# Redesigning a minibinder against a Clostridium perfringens head-tail connector protein

The target is the head-tail connector protein of Clostridium perfringens.

Target sequence: MKDLNIEFVKQYLKVDFPDDDLLIDTIIKGTKSYIISYTGLKKDEVDKIEELKFAALLLIEQMYSNRSALVETDKINFALTTILDMHARNNL

Starting minibinder sequence: SLSELKKQRKLLKDIIRNAKRILRKKEASKDKDSEDGKYAIVFARQFIAQHKRQLGQVEAAIEEEENN

Predicted complex (target, then binder):
């Protein structure tokens, strides 16, 4: 999850105002911690896996938007679970 | 369709179960009182709450489909 800074994330979310910067920063930090916990990988191992960057972006958008349609939410949840389980080290 | 809704229900239940496991591990760790540990706990709780809301919507949709 290298290069997952607030400026990059704001471009992804299409947010061009600063009012939510504290919220977005909090979501980024929580997302990184959640993916590390889910996968059981170390931070430097997570940073080397490009697919986990995409999983992080999906999770950040889901947590920030909180207004996805039920069908779109299902596709996001499936993609998140698929990517995270693919890289999870040992828990099954 | 009812079949797709039931698949969504199972996925959401699995997501919530895994998130609860992660939350319990973090709450039991010595790291829980650090700044990063506090962020992780708050995030996991919000994540669980968000997916529980989605599960409630899916369960209501299943009930509606089964009544028609």
């Amino acid at each position: 999850m290298k290069d997952l800074n607030i400026e990059f994330v704001k471009q992804y979310l299409k947010v061009d105002f600063p009012d939510d910067d504290l919220l977005i920063d909090t979501i980024i930090k929580g997302t990184k911690s959640y993916i590390i916990s889910y996968t059981g990988l170390k931070k430097d191992e997570v940073d080397k896996i490009e697919e986990l960057k995409f999983a992080a972006l999906l999770l950040i958008e889901q947590m920030y938007s909180n207004r996805s349609a039920l069908v779109e939410t299902d596709k996001i949840n499936f993609a998140l679970t698929t990517i995270l389980d693919m890289h999870a080290r040992n828990n099954l | 369709s009812l079949s797709e809704l039931k698949k969504q229900r199972k996925l959401l239940k699995d997501i919530i179960r895994n998130a609860k496991r992660i939350l319990r591990k973090k709450e039991a760790s010595k790291d829980k009182d650090s700044e990063d540990g506090k962020y992780a706990i708050v995030f996991a709780r919000q994540f669980i709450a968000q997916h529980k809301r989605q599960l409630g919507q899916v369960e209501a949709a299943i009930e509606e489909e089964e009544n028609n």

All structures and changes in binding described here are computed predictions, not measurements.

## Step 1: L12M+I15V+F47R

In binder helix 1, L12 grazes target N77 and I15 rests against it; in helix 2, F47 lies on target Y34, L59 and M63. By prediction, L12M+I15V+F47R is a large loss for binding. The starting design remains the reference, the best design so far and the basis of the next step.

No reliable complex emerges. Placing charged arginine on a hydrophobic patch is a plausible cause, though the substitutions are not separated here.

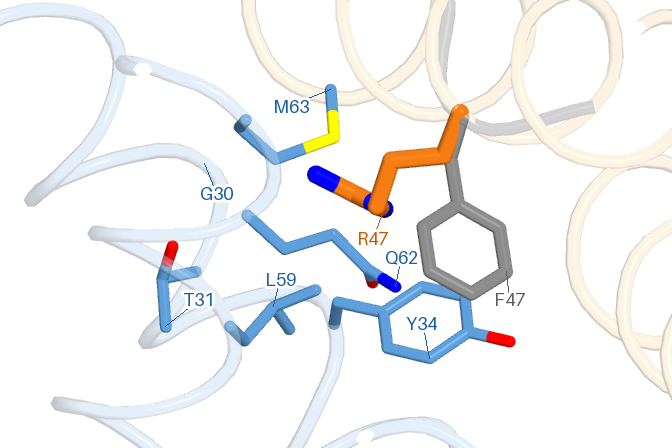
F47R overlaid on the earlier pose near target Y34, L59 and M63, with the old side chain gray, the new one orange and target residues blue. Throughout, dashed lines are the polar contacts of just the one model drawn; the text goes by what most predictions agree on, which may be fewer bonds.

## Step 2: Q8K

Binder Q8, in helix 1, rests against target D74. The predicted binding outcome for Q8K, compared with the reference, is a loss.

K8 forms a salt bridge with D74, but binder L11 loses target T81 and binder Q54 loses target T73. The charge pair may not repay the disturbed packing.

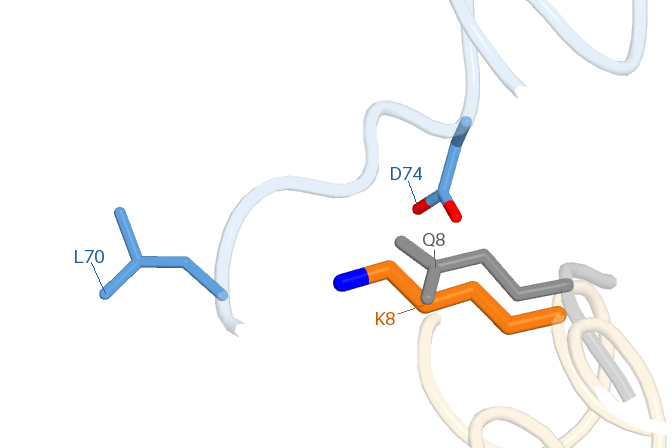
Q8K beside target L70 and D74.

## Step 3: D14R

Binder D14, in helix 1, has no lasting contact with the target. D14R is predicted to strongly favor complex formation, and the variant becomes the reference.

R14 forms a salt bridge with target D85, and binder F43 gains contact with target I27. A long, positive side chain probably supplies attraction where aspartate could only repel D85.

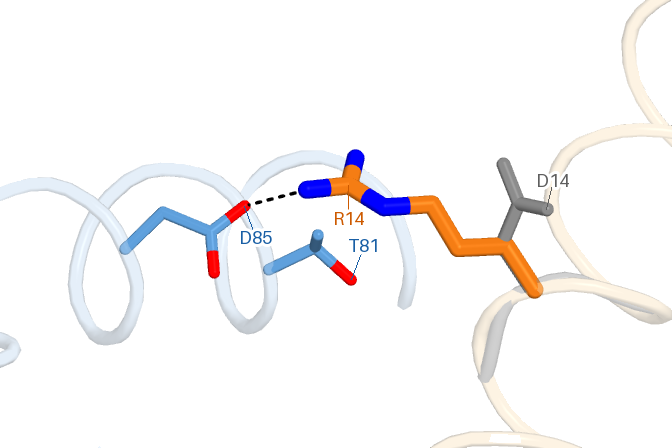
D14R beside target T81 and D85.

## Step 4: I15Y+N18L+I22Q

Along binder helix 1, I15 touches target N77, N18 brushes target Y34 and Y38, and I22 sits against target Y34, S37 and Y38. The I15Y+N18L+I22Q variant is predicted to be a much weaker binder than the reference.

Its placement on the target is uncertain. Tyrosine may crowd position 15, or polar glutamine may spoil the packing at 22.

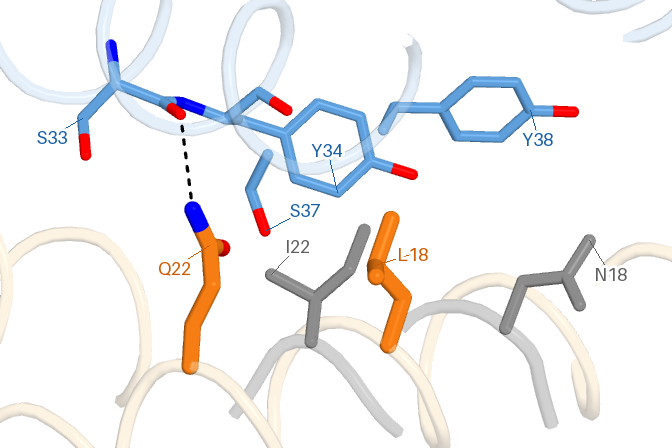
I22Q and N18L near target Y34, S37 and Y38.

## Step 5: F47Y

Binder F47 covers target Y34, L59 and M63, and F47Y adds a hydroxyl to its ring. Predicted affinity is diminished versus the reference.

Y47 keeps the same partners, while binder F43 loses target I27. The hydroxyl may carry a cost in these largely nonpolar surroundings, perhaps depending on how neighboring side chains settle.

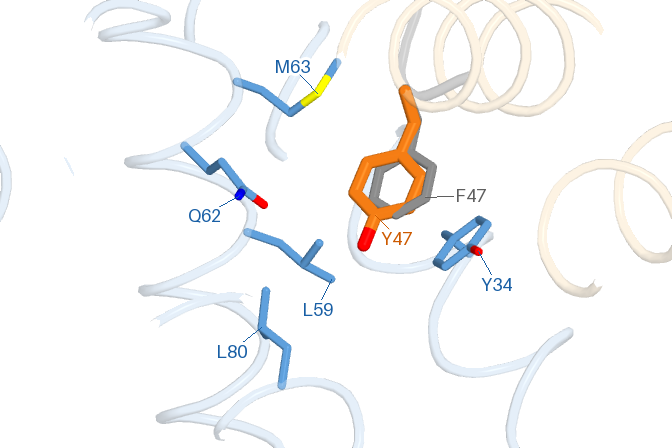
F47Y among target Y34, L59 and M63.

## Step 6: L11K+R14K+I22L

In binder helix 1, L11 contacts target N77, F78 and T81, R14 pairs with target D85, and I22 meets target Y34, S37 and Y38. With L11K+R14K+I22L in place, modelled binding is much weaker than for the reference.

The complex cannot be modelled with confidence. L11K is the leading suspect because it puts a charge into a packed site, but the two milder substitutions may contribute.

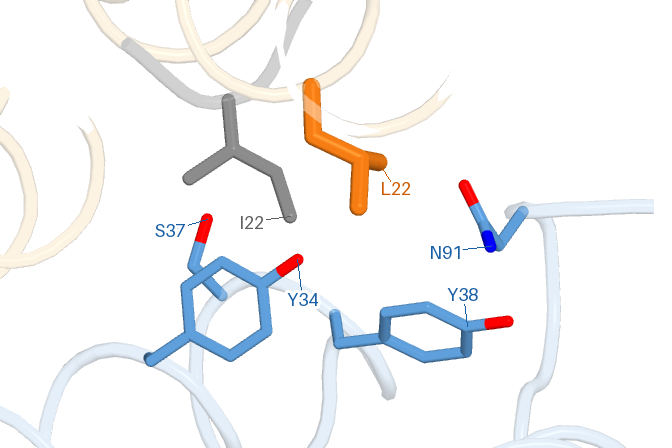
I22L beside target Y34, S37 and Y38.

## Step 7: A40L

Binder A40, in helix 2, only just reaches target S33. Judged by the prediction, A40L is a gain for binding, and it joins D14R in the reference.

L40 lies against target S33 and Y34, probably filling space that alanine leaves empty. Elsewhere, binder Q50 moves its hydrogen bond from the backbone of target Q62 to that of M63, and binder F43 releases target I27.

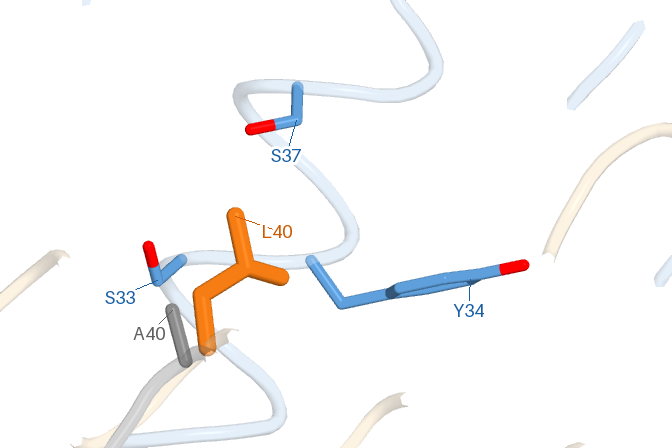
A40L beside target S33, Y34 and S37.

## Step 8: Q8E+L12Y+Q57M

In the reference, binder Q8 touches target D74 and hydrogen-bonds to the backbone of target L70. Binder L12 skims target N77, and binder Q57, in helix 2, skims L70. The computed outcome for Q8E+L12Y+Q57M against the reference is a large loss of binding.

M57 settles onto L70 and Y12 makes only glancing contacts, while E8 brings negative charge close to D74. Binder L11 loses target F78, and binder Q54 loses target T73 and N77. Charge repulsion could explain this loosening, although it is not isolated.

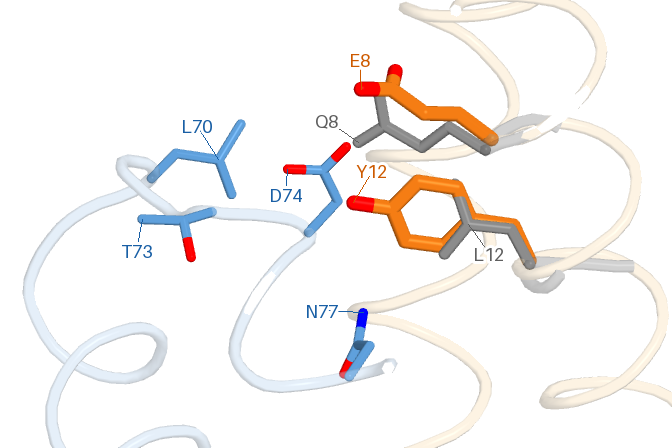
Q8E and L12Y near target L70, T73, D74 and N77.

## Step 9: N18V

Binder N18 lightly touches target Y38. N18V is predicted to leave complex formation essentially unaffected, so the reference stands.

V18 now packs against Y38. Valine suits an aromatic neighbor, but this contact alone appears to add little.

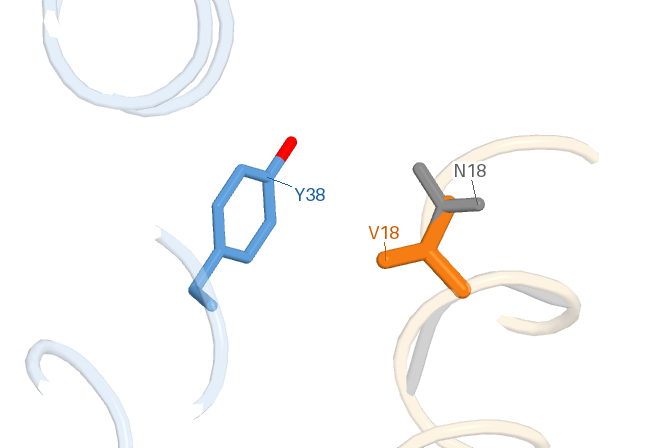
N18V beside target Y38.

## Step 10: L40F

Binder L40 rests on target S33 and Y34. The L40F variant is expected to be a weaker binder than the reference.

F40 additionally reaches target S37. Binder A44 gains contact with Y34, but binder A19 and I22 both lose it, suggesting that the larger ring eases helix 1 away from that tyrosine.

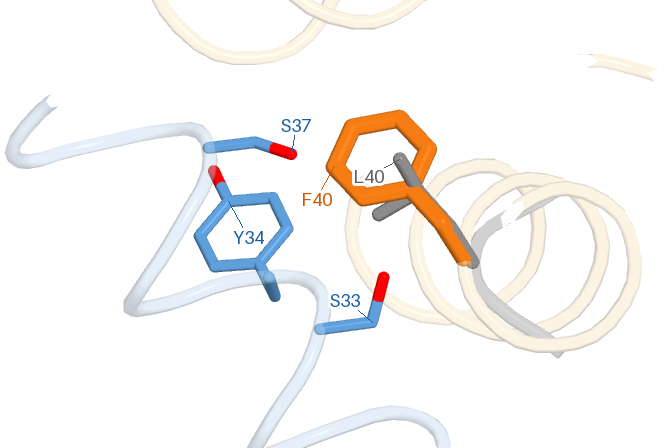
L40F beside target S33, Y34 and S37.

## Step 11: Q8S

Binder Q8 contacts target D74 and the backbone of L70, and Q8S shortens this side chain. Predicted affinity is roughly retained from the reference, which keeps glutamine.

S8 hydrogen-bonds to D74, and binder R21 gains contact with target L92. One polar interaction seems to compensate for another.

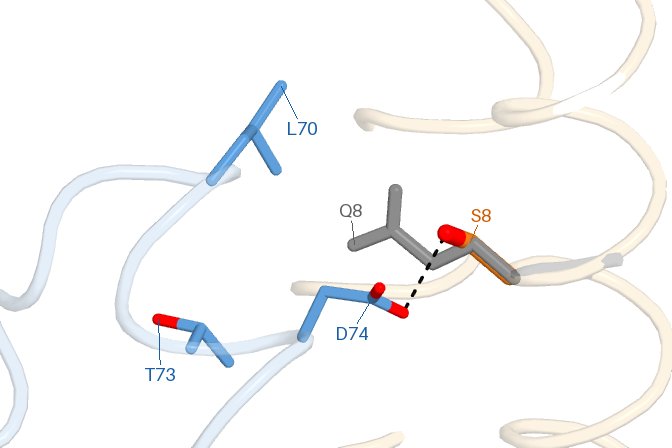
Q8S near target L70, T73 and D74.

## Step 12: E4R+N18V+F47Y

Binder E4, early in helix 1, has no stable partner on the target. Binder N18 brushes target Y38, and binder F47 covers target Y34, L59 and M63. With E4R+N18V+F47Y in place, predicted binding is stronger than for the reference, and all three substitutions are carried forward.

R4 still makes no lasting contact, V18 meets target Y38 and L92, and Y47 keeps phenylalanine's partners. Alone, N18V is neutral and F47Y is unfavorable, though the latter result comes from a design without L40. Long-range electrostatics from R4 or cooperation between the substitutions might be responsible; the contacts do not settle it.

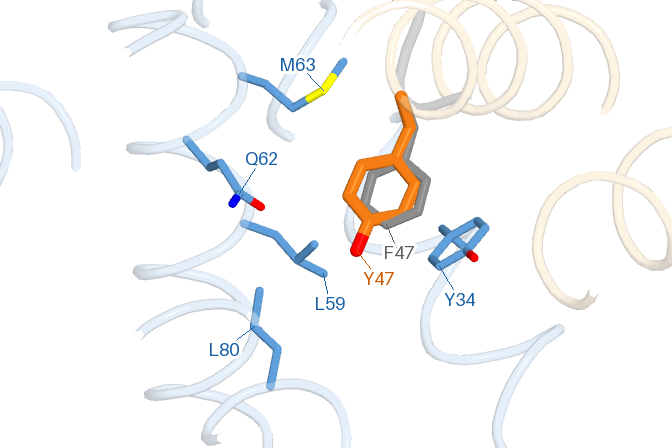
F47Y near target Y34, L59, M63 and L80.

## Step 13: Q54Y

Binder Q54, in helix 2, touches target T73 and hydrogen-bonds to target N77. As modelled, Q54Y makes little difference to binding and is not adopted.

Y54 keeps T73 but loses the hydrogen bond, and binder Q50 switches from the backbone of target M63 back to Q62. The bond to N77 seems dispensable here, or is offset by the ring's packing.

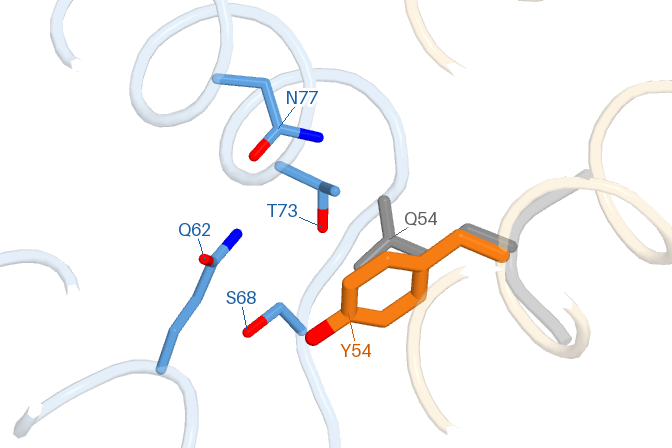
Q54Y near target Q62, T73 and N77.

## Step 14: Q8L+L40M+F43M

Binder Q8 contacts target L70 and D74, and binder L40 contacts target S33 and Y34. Binder F43, in helix 2, nestles among target G30, T31, Y34, L59 and M63. Relative to the reference, the predicted binding outcome for Q8L+L40M+F43M is a large loss.

No dependable bound structure results. Flexible methionine may fill the site of F43 poorly, and L8 cannot form a side-chain hydrogen bond, but the blame cannot be apportioned.

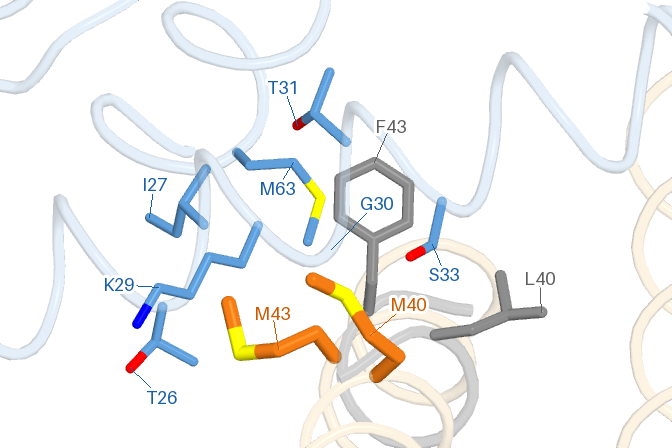
F43M and L40M overlaid on the earlier pose near target G30, T31, S33 and M63.

## Step 15: L11W+R14Q+Q46N

Binder L11 lies against target N77, F78 and T81, binder R14 pairs with target D85, and Q46 in binder helix 2 touches target M63. L11W+R14Q+Q46N is predicted to strongly disfavor complex formation.

The variant finds no convincing position. Glutamine cannot maintain the salt bridge, tryptophan may be too bulky, and asparagine may fall short of M63.

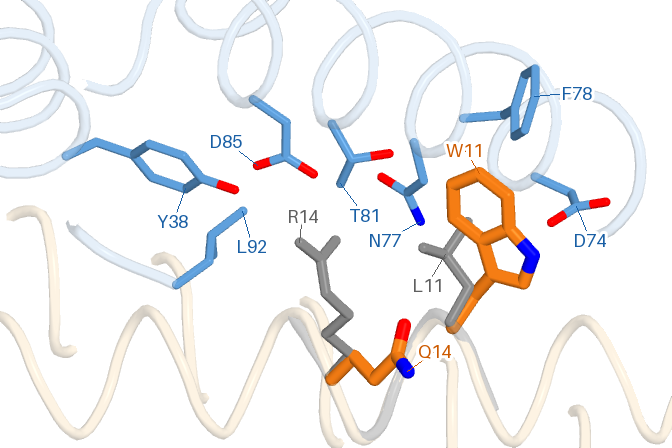
L11W and R14Q overlaid on the earlier pose near target N77, F78, T81 and D85.

## Step 16: Y47R

Binder Y47 lies on target Y34, L59 and M63. The Y47R variant is predicted to be a far weaker binder than the reference.

This substitution alone leaves no reliable complex. The patch probably needs an uncharged, largely hydrophobic partner, which supports the suspicion raised in step 1.

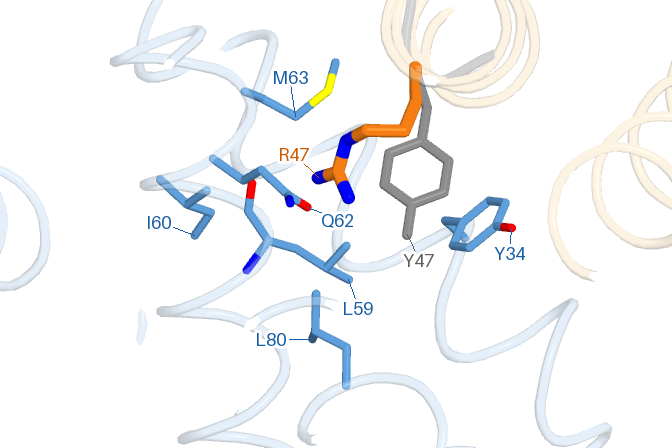
Y47R overlaid on the earlier pose near target Y34, L59 and M63.

## Step 17: R21Y

Binder R21, in helix 1, makes only faint contact with target N91. After R21Y, predicted affinity is greatly diminished versus the reference.

No trustworthy complex is obtained, which so slight a contact does not explain. Arginine may matter through its charge or its effect on the binder's own structure.

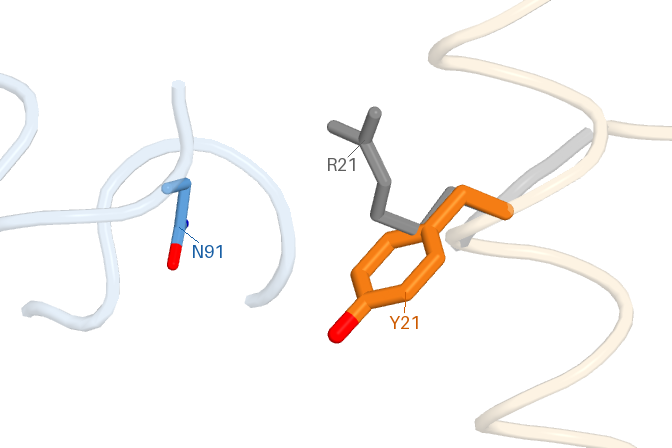
R21Y overlaid on the earlier pose beside target N91.

## Step 18: L11M+F43W+V58T

Binder L11 contacts target N77, F78 and T81, and binder F43 sits among target G30, T31, Y34, L59 and M63. V58, in binder helix 2, touches target L70. With L11M+F43W+V58T in place, computed binding is much weaker than for the reference.

The binder shifts. W43 lands on target L58 and A79, M11 and T58 have no steady partners, and binder Q46 and Q50 lose target M63. Tryptophan may not fit the original site, although the other substitutions could also drive the move.

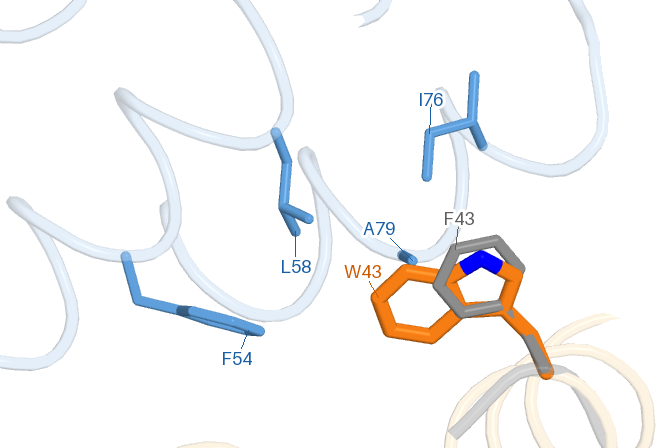
F43W near target F54, L58, I76 and A79, with the old binder overlaid on the new pose.

## Step 19: L11A+E35T+F43M

Binder L11 and F43 occupy their sites around target F78 and Y34, respectively, while E35 in binder helix 2 grazes target K29. By prediction, L11A+E35T+F43M is a large loss for binding.

No well-defined complex appears. Shrinking L11 and removing the ring at 43 probably weakens packing on both helices, though neither effect is isolated.

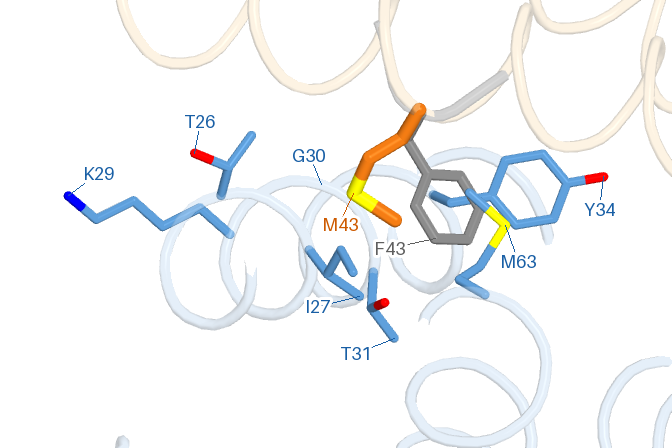
F43M overlaid on the earlier pose near target G30, T31, Y34 and M63.

## The final design and what the target favors

The best design is that of step 12, carrying E4R+D14R+N18V+A40L+F47Y. Its interface is modelled with confidence, and it is predicted to bind far better than the starting design.

Final sequence: SLSRLKKQRKLLKRIIRVAKRILRKKEASKDKDSEDGKYLIVFARQYIAQHKRQLGQVEAAIEEEENN

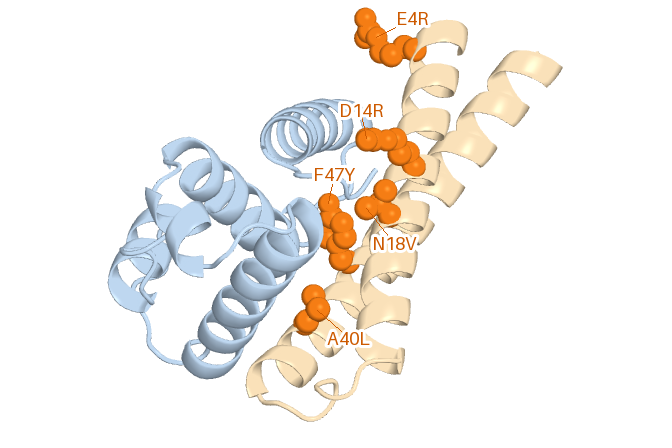
The final complex, with the target pale blue, the binder pale orange and side chains that differ from the start as orange spheres.

The predictions favor a hydrophobic core around target Y34, L59 and M63, served by phenylalanine at binder position 43 and an aromatic ring at 47. Phenylalanine wins the direct comparison at 47, although the best design carries tyrosine. Beside this core, position 40 prefers leucine to both smaller alanine and larger phenylalanine.

On helix 1, the clearest predicted gain is arginine at 14, opposite target D85. Binder L11, I15 and I22 supply aliphatic packing and appear worth keeping, although they, like F43, are only ever changed in combination. Binder Q50 hydrogen-bonds to the target backbone, and binder H51 and Q54 to target N77. Position 54 also tolerates tyrosine, position 18 takes asparagine or valine, and position 8 does best with neutral, polar glutamine or serine.

The predictions argue against arginine at 47, a charge at 8, tyrosine in place of R21, and combinations that disturb L11 or F43. They favor added contacts that leave the main packing intact.